A helical minibinder against an alpha-E domain-containing protein

The target was an alpha-E domain-containing protein from an unclassified Phenylobacterium; the sequence used may be only one domain of it.

Target sequence: MHLFKGAADATMSHGEGWRFLLLGVYLERAQLIGSLLEVCFGDGRKRAISDHFALTNVLRMSCALEPYLRAYTAEMQPRYILQFLMLDEDFPRSMRFCTAQMESHLRAISRRAAMSAAAGPERIAGRLAARLQYADLDELEAQGPSAFLSTVLDECAAIHRAAYETFVAYPLEERLPA

The binder was a helical minibinder of 73 residues.

Starting design: RRLTLPEAIARAREEQGPRAFGIGIEFFFGALARFRIDEETMERSVRELSRELGLSEELVEELVEAVREERRR

Folding the sequences together gives this model.
């Protein structure tokens, strides 16, 4: 079995190290936001969903209260929170923004590494970003968002495992097939 | 009191509390330990990370040293 010195031979420029940091930042942020929304909108939380205090706390824990109030005035509505924290294209703490950033950084890392092993996490991230980009809020509200959020969180965990195994765990030459 | 790289990462994650930086720190320091990077660029990268995360100066110095030790392997 012969191993190549793929990513281990890559030289990290100043900007490339930050792509790994940002990949992890957006991944963890998507997981946090998704988990908070799952708690807030789960089947056993119908009264909490209509509770102004609970909705405000989700926004506070997401560090999104002030930006939300600026975009939606003072109305605390479940639909607006889903739009803002899950599907907003431009809000840096929305799940859609985070998953698009994860895909972007993985794509850049994959091009630098020139390795098929790096394509795995990029492919999962591409599917996830598309899932958020094309989600239909009316359908999510009608069915309840819990199953959708669970799927998104599972895909985030898969990206985490794949990226950790590709870039972080023991030297890539020991993990790559010949 | 020098921390290993894994210990320094764990402490940095604890200092961030509810912030979503644990995985980012893990990926960043993993990459710094594995990729070719000159010492000056490595130190600057750790300092920039510290500014973004608000880490204590004591922890910053421990992180730089932990990365140096890991790179010598």
């Amino acid at each position: 079995m012969h191993l190549f010195k793929g990513a281990a031979d890559a030289t990290m420029s100043h900007g490339e190290g930050w792509r790994f940091l940002l990949l992890g930042v957006y991944l963890e942020r998507a997981q946090l936001i998704g988990s908070l929304l799952e708690v807030c909108f789960g089947d056993g939380r119908k009264r909490a969903i209509s509770d102004h205090f609970a909705l405000t706390n989700v926004l506070r824990m997401s560090c999104a209260l002030e930006p939300y109030l600026r975009a939606y005035t003072a109305e605390m509505q479940p639909r607006y929170i889903l739009q803002f924290l899950m599907l907003d294209e431009d809000f840096p703490r929305s799940m859609r923004f985070c998953t698009a950033q994860m895909e972007s950084h993985l794509r850049a890392i994959s091009r630098r590494a020139a390795m098929s092993a790096a394509a795995g996490p990029e492919r999962i991230a591409g599917r996830l970003a598309a899932r958020l980009q094309y989600a239909d809020l009316d359908e999510l509200e009608a069915q309840g968002p819990s199953a959708f959020l669970s799927t998104v969180l599972d895909e985030c965990a898969a990206i985490h495992r794949a990226a950790y195994e590709t870039f972080v765990a023991y030297p890539l030459e020991e993990r790559l097939p010949a | 009191r020098r921390l290993t790289l894994p210990e320094a990462i764990a402490r940095a994650r604890e200092e961030q509390g509810p912030r979503a930086f644990g995985i980012g720190i893990e990926f960043f320091f993993g990459a710094l330990a594995r990729f070719r990077i000159d010492e000056e660029t490595m130190e600057r990268s750790v300092r920039e990370l510290s500014r973004e995360l608000g880490l204590s100066e004591e922890l910053v110095e421990e992180l730089v040293e932990a990365v140096r030790e890991e790179r010598r392997r």

Every structure and every ranking described here was computed by a predictive model; nothing was measured in an assay, and whether any of these designs really binds is unknown.

In its modelled pose, the starting design laid its second helix against two stretches of the target: the helix containing W18, L21, G24 and E28, and the segment from H160 to Y170. Binder F27 sat deepest, surrounded by target F20, L23, G24, L27, H160, A163, Y164 and V168. Beside it, binder F28 lay against G17 and L21. At one end of the helix, binder A20, G22 and I23 met target E28, with backbone hydrogen bonds from G22 and I23. At the other end, the side chain of binder R34 hydrogen-bonded to the target backbone at V168 and A169. The binder's third helix added R44 against H14, and L49 and E52 against W18.

Trial 1. The mutations T41I + L49A, both in the third helix, were predicted to stabilize the complex, and the pair became the current lead. Residue 41 only grazed target H14 before and after. L49 had rested on W18 and L21, whereas A49 kept only W18, and R34 lost its hydrogen bond to the backbone of A169. The contacts therefore do not explain the gain. A smaller side chain may ease crowding beside the bulky W18, but the trial did not separate the two mutations.

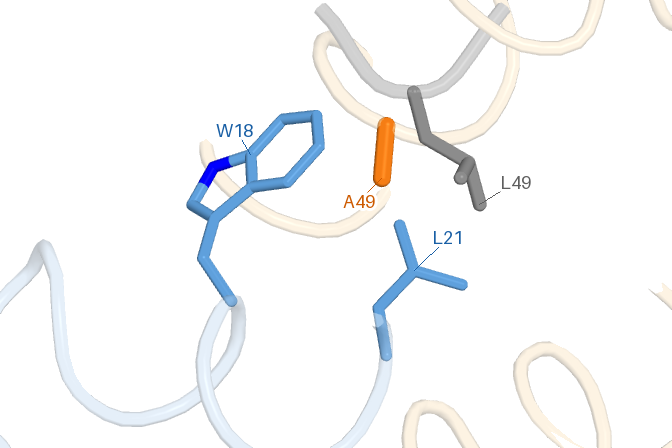
L49A in close-up, with the old side chain in gray, the new one in orange, and target residues W18 and L21 in blue. In every panel, a dashed line is a polar contact in that particular model; the description keeps to bonds found in a majority of the models.

Trial 2. I9Y + F21N + A49L, the last restoring the starting leucine, ranked far lower than the current lead in the predictions, and the lead stayed as it was. Before the change, I9 in the first helix had no lasting contact with the target, F21 in the loop before helix 2 covered V25, and A49 lay on W18. The model could not place the triple variant dependably, so there are no new contacts to interpret. The loss belongs to the set and cannot be assigned to one mutation.

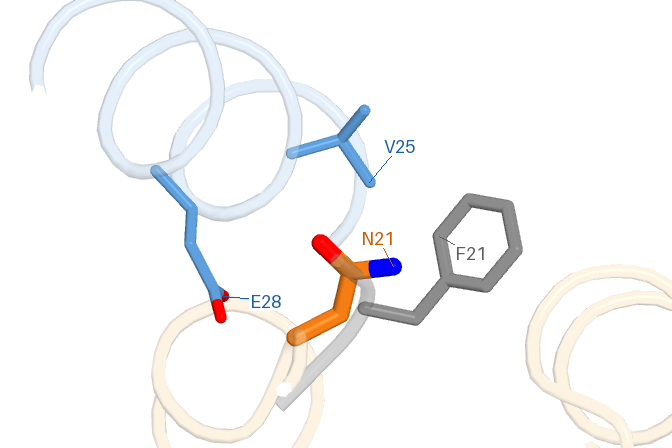
F21N in close-up, with target residues V25 and E28.

Trial 3. F21R, a single mutation in the loop before helix 2, was predicted to bind better and was carried forward. The aromatic ring at this position had lain against target V25, and the arginine that replaced it still did. The listed contact was thus unchanged and does not account for the improvement. One plausible inference is charge: arginine is positive, and the acidic E28 lies close by, already touched by the neighboring binder residues.

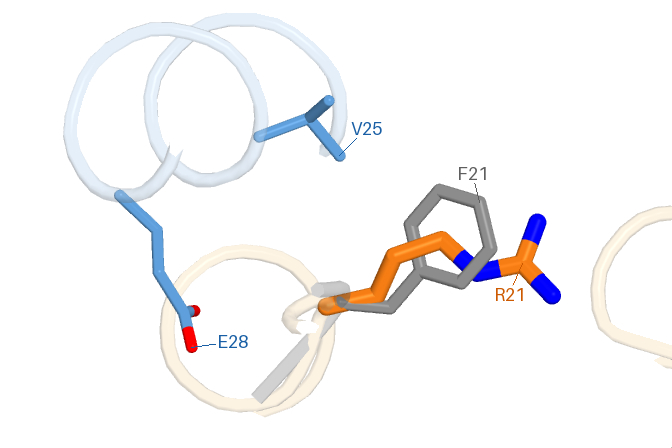
F21R in close-up, with target residues V25 and E28.

Trial 4. A31Q + R34L + E52S was predicted to destabilize the complex severely, so the current lead was kept. In that lead, A31 touched target F20, E52 lay against W18, and R34 rested among F4, F167, V168 and Y170 while its side chain hydrogen-bonded to the backbone of V168. The variant had no trustworthy predicted placement. Leucine's side chain cannot form hydrogen bonds, so losing R34 may have contributed, though the other two mutations share the result.

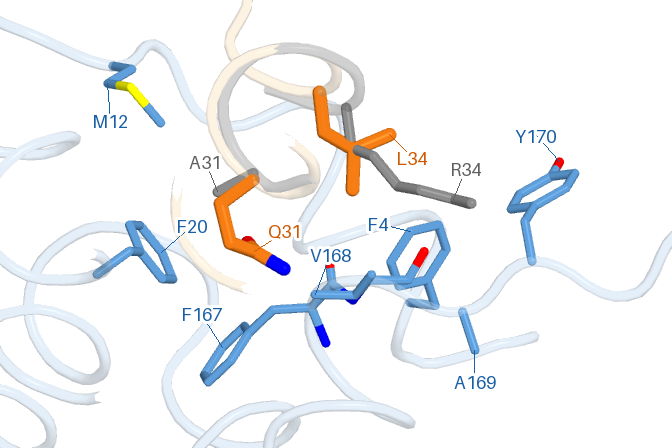
R34L and A31Q laid onto the earlier design's pose, with target residues F4, M12, F20, F167, V168, A169 and Y170.

Trial 5. A20S, in the loop before helix 2, ranked level with the current lead in the predictions and was not adopted. Alanine had touched target E28, and serine did the same. The two side chains are close in size, which probably explains why so little changed: serine's added hydroxyl formed no listed hydrogen bond here.

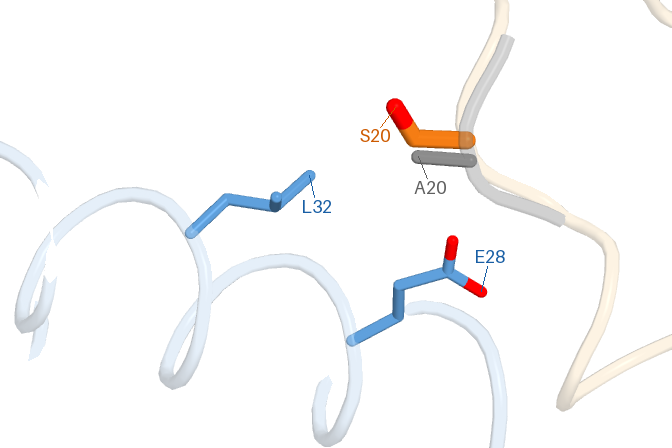
A20S in close-up, with target residues E28 and L32.

Trial 6. A49L, tested alone in the third helix, was predicted to bind worse, and alanine remained in the lead. The leucine contacted target L21 but gave up the contact with W18 that A49 had made. Because nothing else changed, this trial isolates the position: in this setting, the smaller residue was favored. Leucine's extra bulk may fit poorly beside W18.

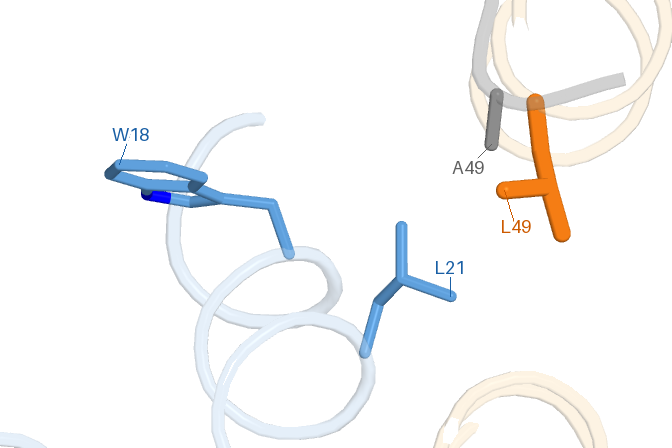
A49L in close-up, with target residues W18 and L21.

Trial 7. A20S + L32M ranked higher than the current lead in the predictions and replaced it. S20 now only brushed target E28, while M32, in the second helix, kept the contact with M12 that L32 had made. The clearer change was at the unmutated R21, which gained a backbone hydrogen bond to E28 and a side-chain hydrogen bond to Q31. Those polar links may underlie the gain. A20S had made no difference alone against the same lead, so the benefit more likely came from L32M or from the pair.

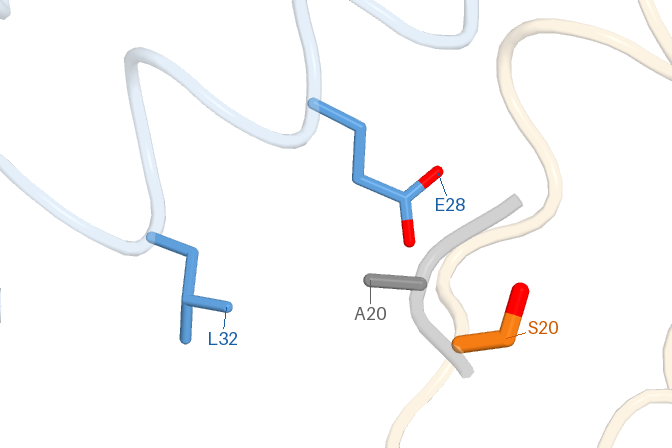
A20S in close-up, with target residues E28 and L32.

Trial 8. F28N + A49G was predicted to bind far worse, and neither mutation was kept. In the lead, F28 in the second helix covered target G17 and L21, and A49 lightly touched W18 and L21. The variant could not be placed with confidence. Asparagine is smaller and more polar than phenylalanine, a poor match for a nonpolar residue such as L21, which may explain part of the drop. The share due to A49G is unknown.

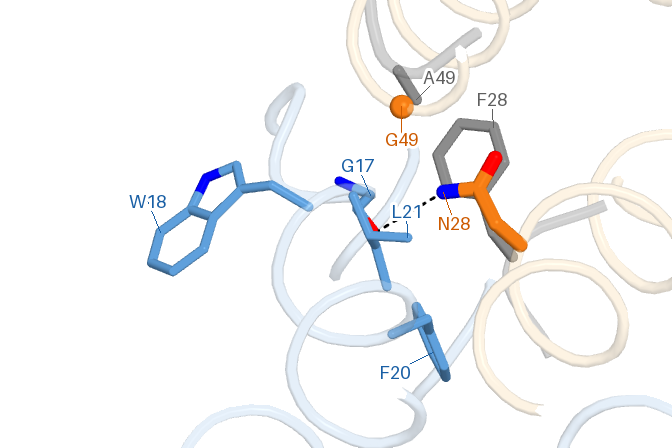
F28N and A49G in close-up, with target residues G17, W18, F20 and L21.

Trial 9. E26N + E40D + A49L was predicted to destabilize the complex, leaving the current lead in place. E26, in the second helix, had hydrogen-bonded to target H160 and lain against Y164; N26 merely skimmed V168. Position 40 had no lasting contact in either form. L49 touched W18 and L21 more fully than A49 had, yet the design still ranked lower. R21 lost its hydrogen bonds to E28 and Q31, and G22 lost its own to E28. Asparagine is shorter than glutamate and uncharged, which may explain the lost link to H160, but the three effects were not separated.

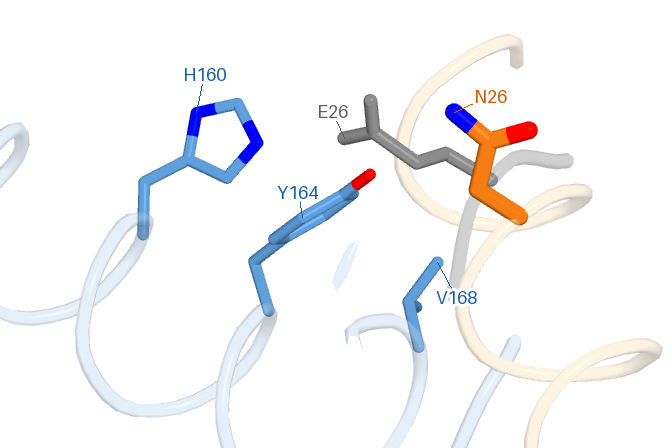
E26N in close-up, with target residues H160, Y164 and V168.

Trial 10. I25A + F35H + E70Q was predicted to stabilize the complex further and became the current lead. Residue 25 grazed target L21 in both forms. F35, in the loop after helix 2, had touched M12, F20 and F167; H35 gave up F20 but added a side-chain hydrogen bond to the backbone of F167. Q70, in the fourth helix, came to rest on Y170, which E70 had not reached. R34 also gained a hydrogen bond to the backbone of A169. Histidine can pair ring contacts with hydrogen bonding, a plausible source of improvement, but the credit belongs to all three mutations together.

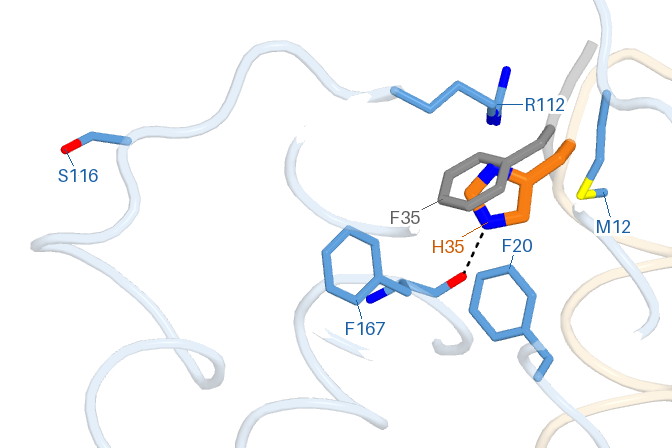
F35H in close-up, with target residues M12, F20, R112, S116 and F167.

Trial 11. S20K + R34Y ranked far lower in the predictions, and the lead was unchanged. S20 had only brushed target E28. R34 had been far more engaged, with side-chain hydrogen bonds to the backbone of T166 and A169 and contacts along F167, V168 and A169. No reliable arrangement emerged for the variant. Tyrosine lacks arginine's positive charge and may not replace its polar links, but the contribution of S20K remains unresolved.

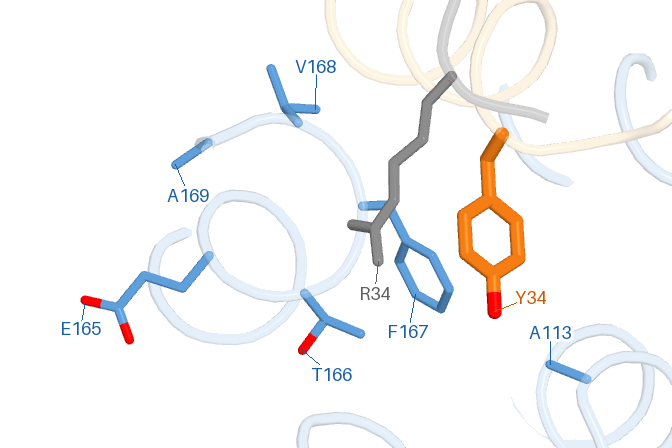
R34Y in close-up, with target residues A113, E165, T166, F167, V168 and A169.

Trial 12. R21L + F27Y was predicted to bind far worse and was set aside. L21 had no lasting contact, whereas R21 had hydrogen-bonded to target E28 and Q31. Y27 gained a hydrogen bond to H160 and touched F167, but lost contact with G24 and Y164 as the whole pose moved. The backbone hydrogen bond from G22 to E28 and the link from E26 to H160 also disappeared. Leucine's nonpolar side chain cannot replace arginine's bond to Q31, a likely part of the loss, though F27Y may also have contributed.

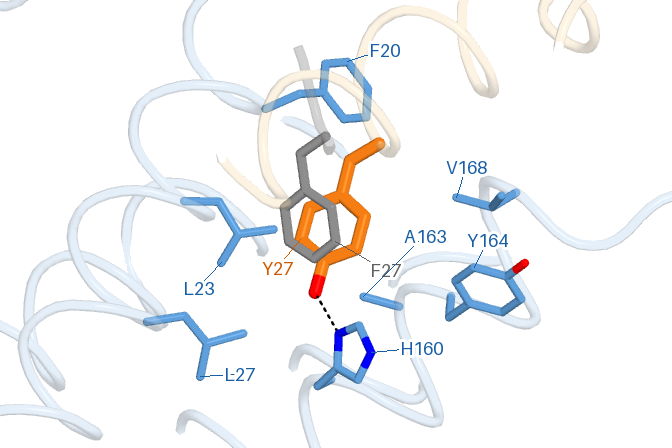
F27Y in close-up, with target residues F20, L23, L27, H160, A163, Y164 and V168.

Trial 13. S20A + I23P ranked far lower in the predictions, so the current lead stood. I23, at the start of the second helix, had touched target G24, L27, E28 and H160 and formed a backbone hydrogen bond to E28. P23 kept the contacts with G24, L27 and H160 but lost E28 altogether. The binding pose moved, and R21 lost its links to E28 and Q31. Proline restricts the backbone and its hydrogen bonding, which may account for much of the damage; S20A was not tested separately on this lead.

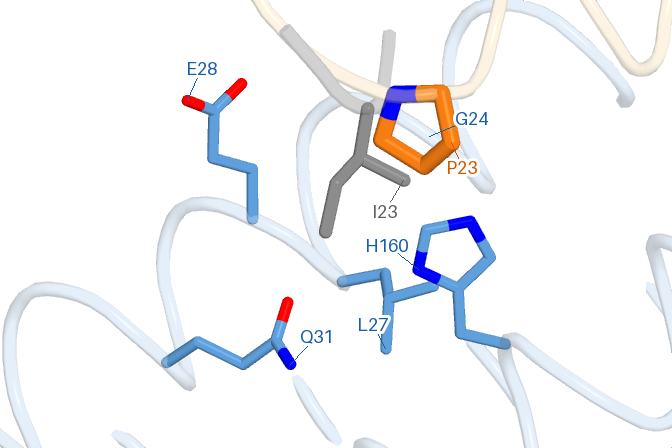
I23P in close-up, with target residues G24, L27, E28, Q31 and H160.

Trial 14. R21A + I23L + R34Y was predicted to destabilize the complex strongly, and none of the three was kept. L23 preserved every listed contact of I23, including the backbone hydrogen bond to target E28. A21 merely grazed V25 and E28, without arginine's hydrogen bonds. Y34 moved onto Y170 and P171, giving up the links to T166 and A169. The loss of two positive, hydrogen-bonding side chains is a reasonable explanation, although their separate shares are unknown.

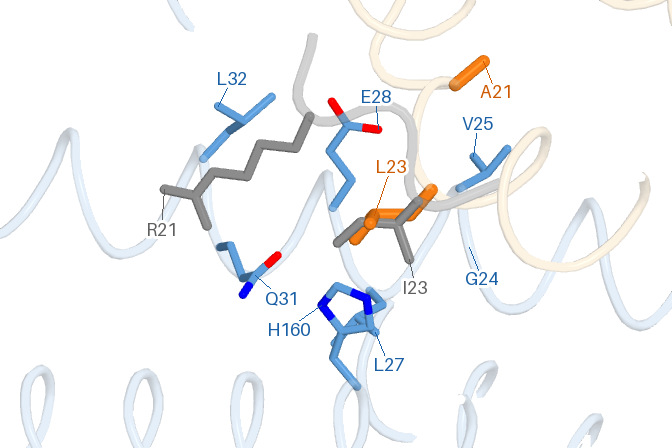
I23L and R21A in close-up, with target residues G24, V25, L27, E28, Q31, L32 and H160.

Trial 15. R21I + F27L + E48Q was predicted to bind far worse than the current lead, which was retained. I21 only skimmed target E28. L27 kept F20, L23, A163 and Y164 but lost G24, L27 and H160. Q48, in the third helix, lost both the hydrogen bond to H14 and the contact with W18 that E48 had made. The pose also moved. Leucine is smaller than phenylalanine and lacks its aromatic ring, so it may fill this site less well, but three important contacts changed at once.

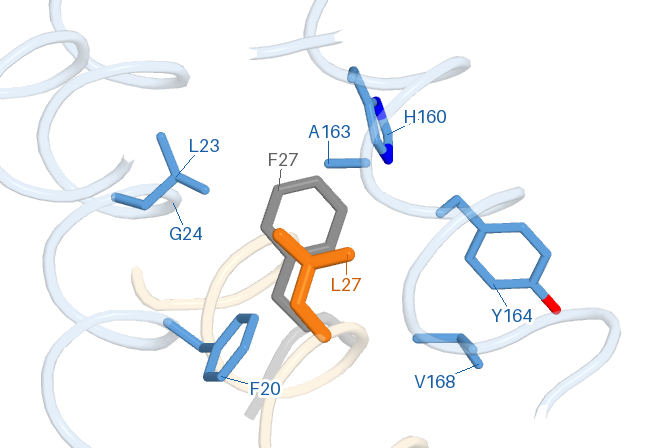
F27L in close-up, with target residues F20, L23, G24, H160, A163, Y164 and V168.

Trial 16. F28V, a single mutation in the second helix, was predicted to bind worse, and phenylalanine stayed. F28 had covered target G17, W18 and L21; V28 kept G17 and L21, reached F20, and lost W18. Farther away, E48 lost its hydrogen bond to H14, and A49 its contact with W18. Valine is smaller and not aromatic, which probably makes it a weaker partner for W18.

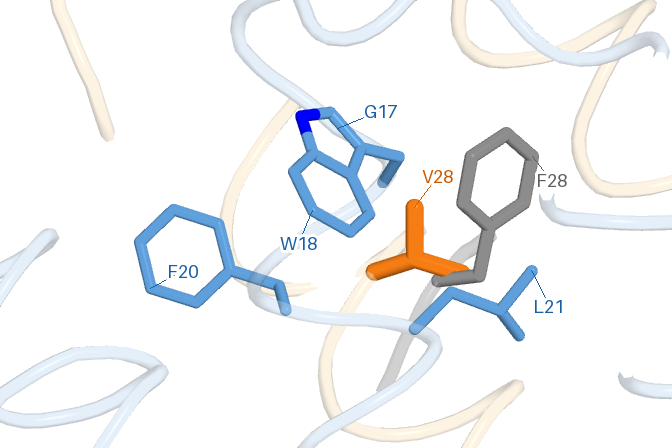
F28V in close-up, with target residues G17, W18, F20 and L21.

Trial 17. I23V + E26F + Q70H ranked far lower in the predictions and did not displace the lead. I23 had joined contacts around target G24, L27 and H160 to a backbone hydrogen bond with E28, E26 had hydrogen-bonded to H160, and Q70 had rested on Y170. The variant's position could not be predicted reliably. Phenylalanine's side chain cannot form the hydrogen bond that E26 made, a possible contributor, but the three mutations were not separated.

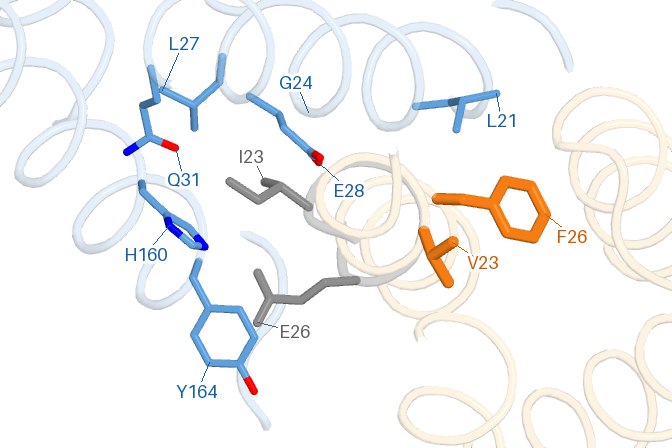
I23V and E26F laid onto the earlier design's pose, with target residues L21, G24, L27, E28, Q31, H160 and Y164.

Trial 18. R19E + S20G + R34G was predicted to destabilize the complex severely, and the lead was kept. R19 had grazed target E28 and L32, whereas E19 grazed M61. Residue 20 still only brushed E28. G34 lost every lasting contact of R34, and R21 exchanged its links to E28 and Q31 for contact with V25. Glycine has no side chain with which to replace arginine's hydrogen bonds, a likely contributor alongside the other changes.

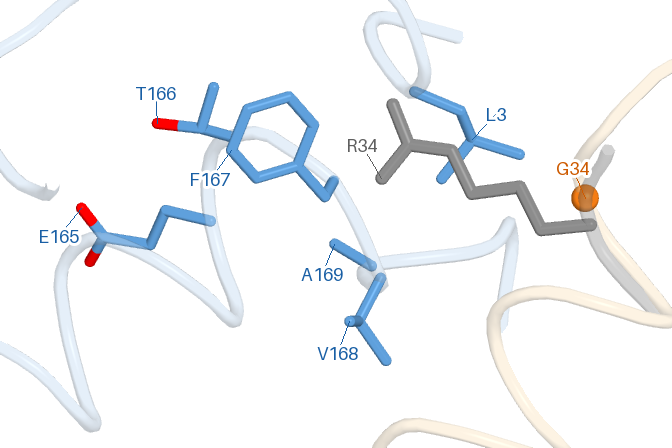
R34G in close-up, with target residues L3, E165, T166, F167, V168 and A169.

The overall best was the design from trial 10, predicted to bind far better than the starting design. It carries A20S, F21R, I25A, L32M, F35H, T41I, L49A and E70Q.

Final design: RRLTLPEAIARAREEQGPRSRGIGAEFFFGAMARHRIDEEIMERSVREASRELGLSEELVEELVEAVREQRRR

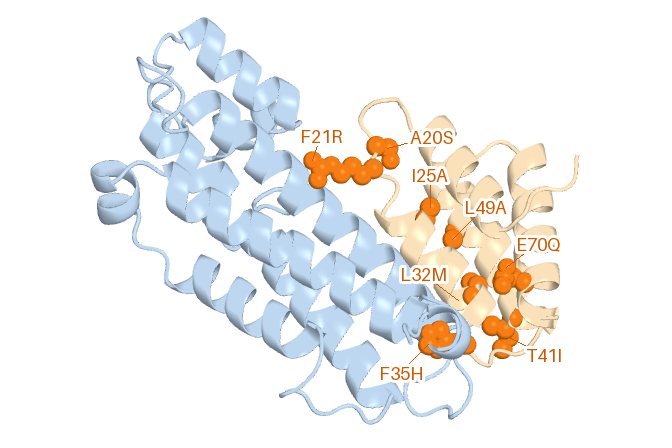
The whole final complex, with the target in pale blue, the binder in pale orange, and the side chains that differ from the start as orange spheres.

Taken together, the predictions favor a binder whose second helix presents a nonpolar center with polar contacts around it. At position 27, phenylalanine suits the pocket formed by target F20, L23, G24, L27, H160, A163 and Y164; tyrosine and leucine appeared only in much weaker combinations, so their individual costs are uncertain. At position 28, phenylalanine is better supported, since valine alone was predicted to be worse. Position 23 calls for a nonpolar residue that leaves the backbone free to bond with E28. Isoleucine did this, and proline is best avoided.

Around that center, arginine at 21 is favored near E28 and Q31, having improved on phenylalanine by itself. Arginine at 34 suits the exposed backbone at T166 and A169; leucine, tyrosine and glycine all accompanied large predicted losses, though never alone. Glutamate at 26 and 48 offers hydrogen bonds to H160 and H14, and replacements at either position came only with lower-ranking combinations. Beside W18, alanine at 49 is preferred to leucine, a reminder that more contact is not always better. Methionine at 32, histidine at 35 and glutamine at 70 belong to favored combinations, but their separate value is unproven. Position 20 matters less: alanine and serine ranked alike when compared directly.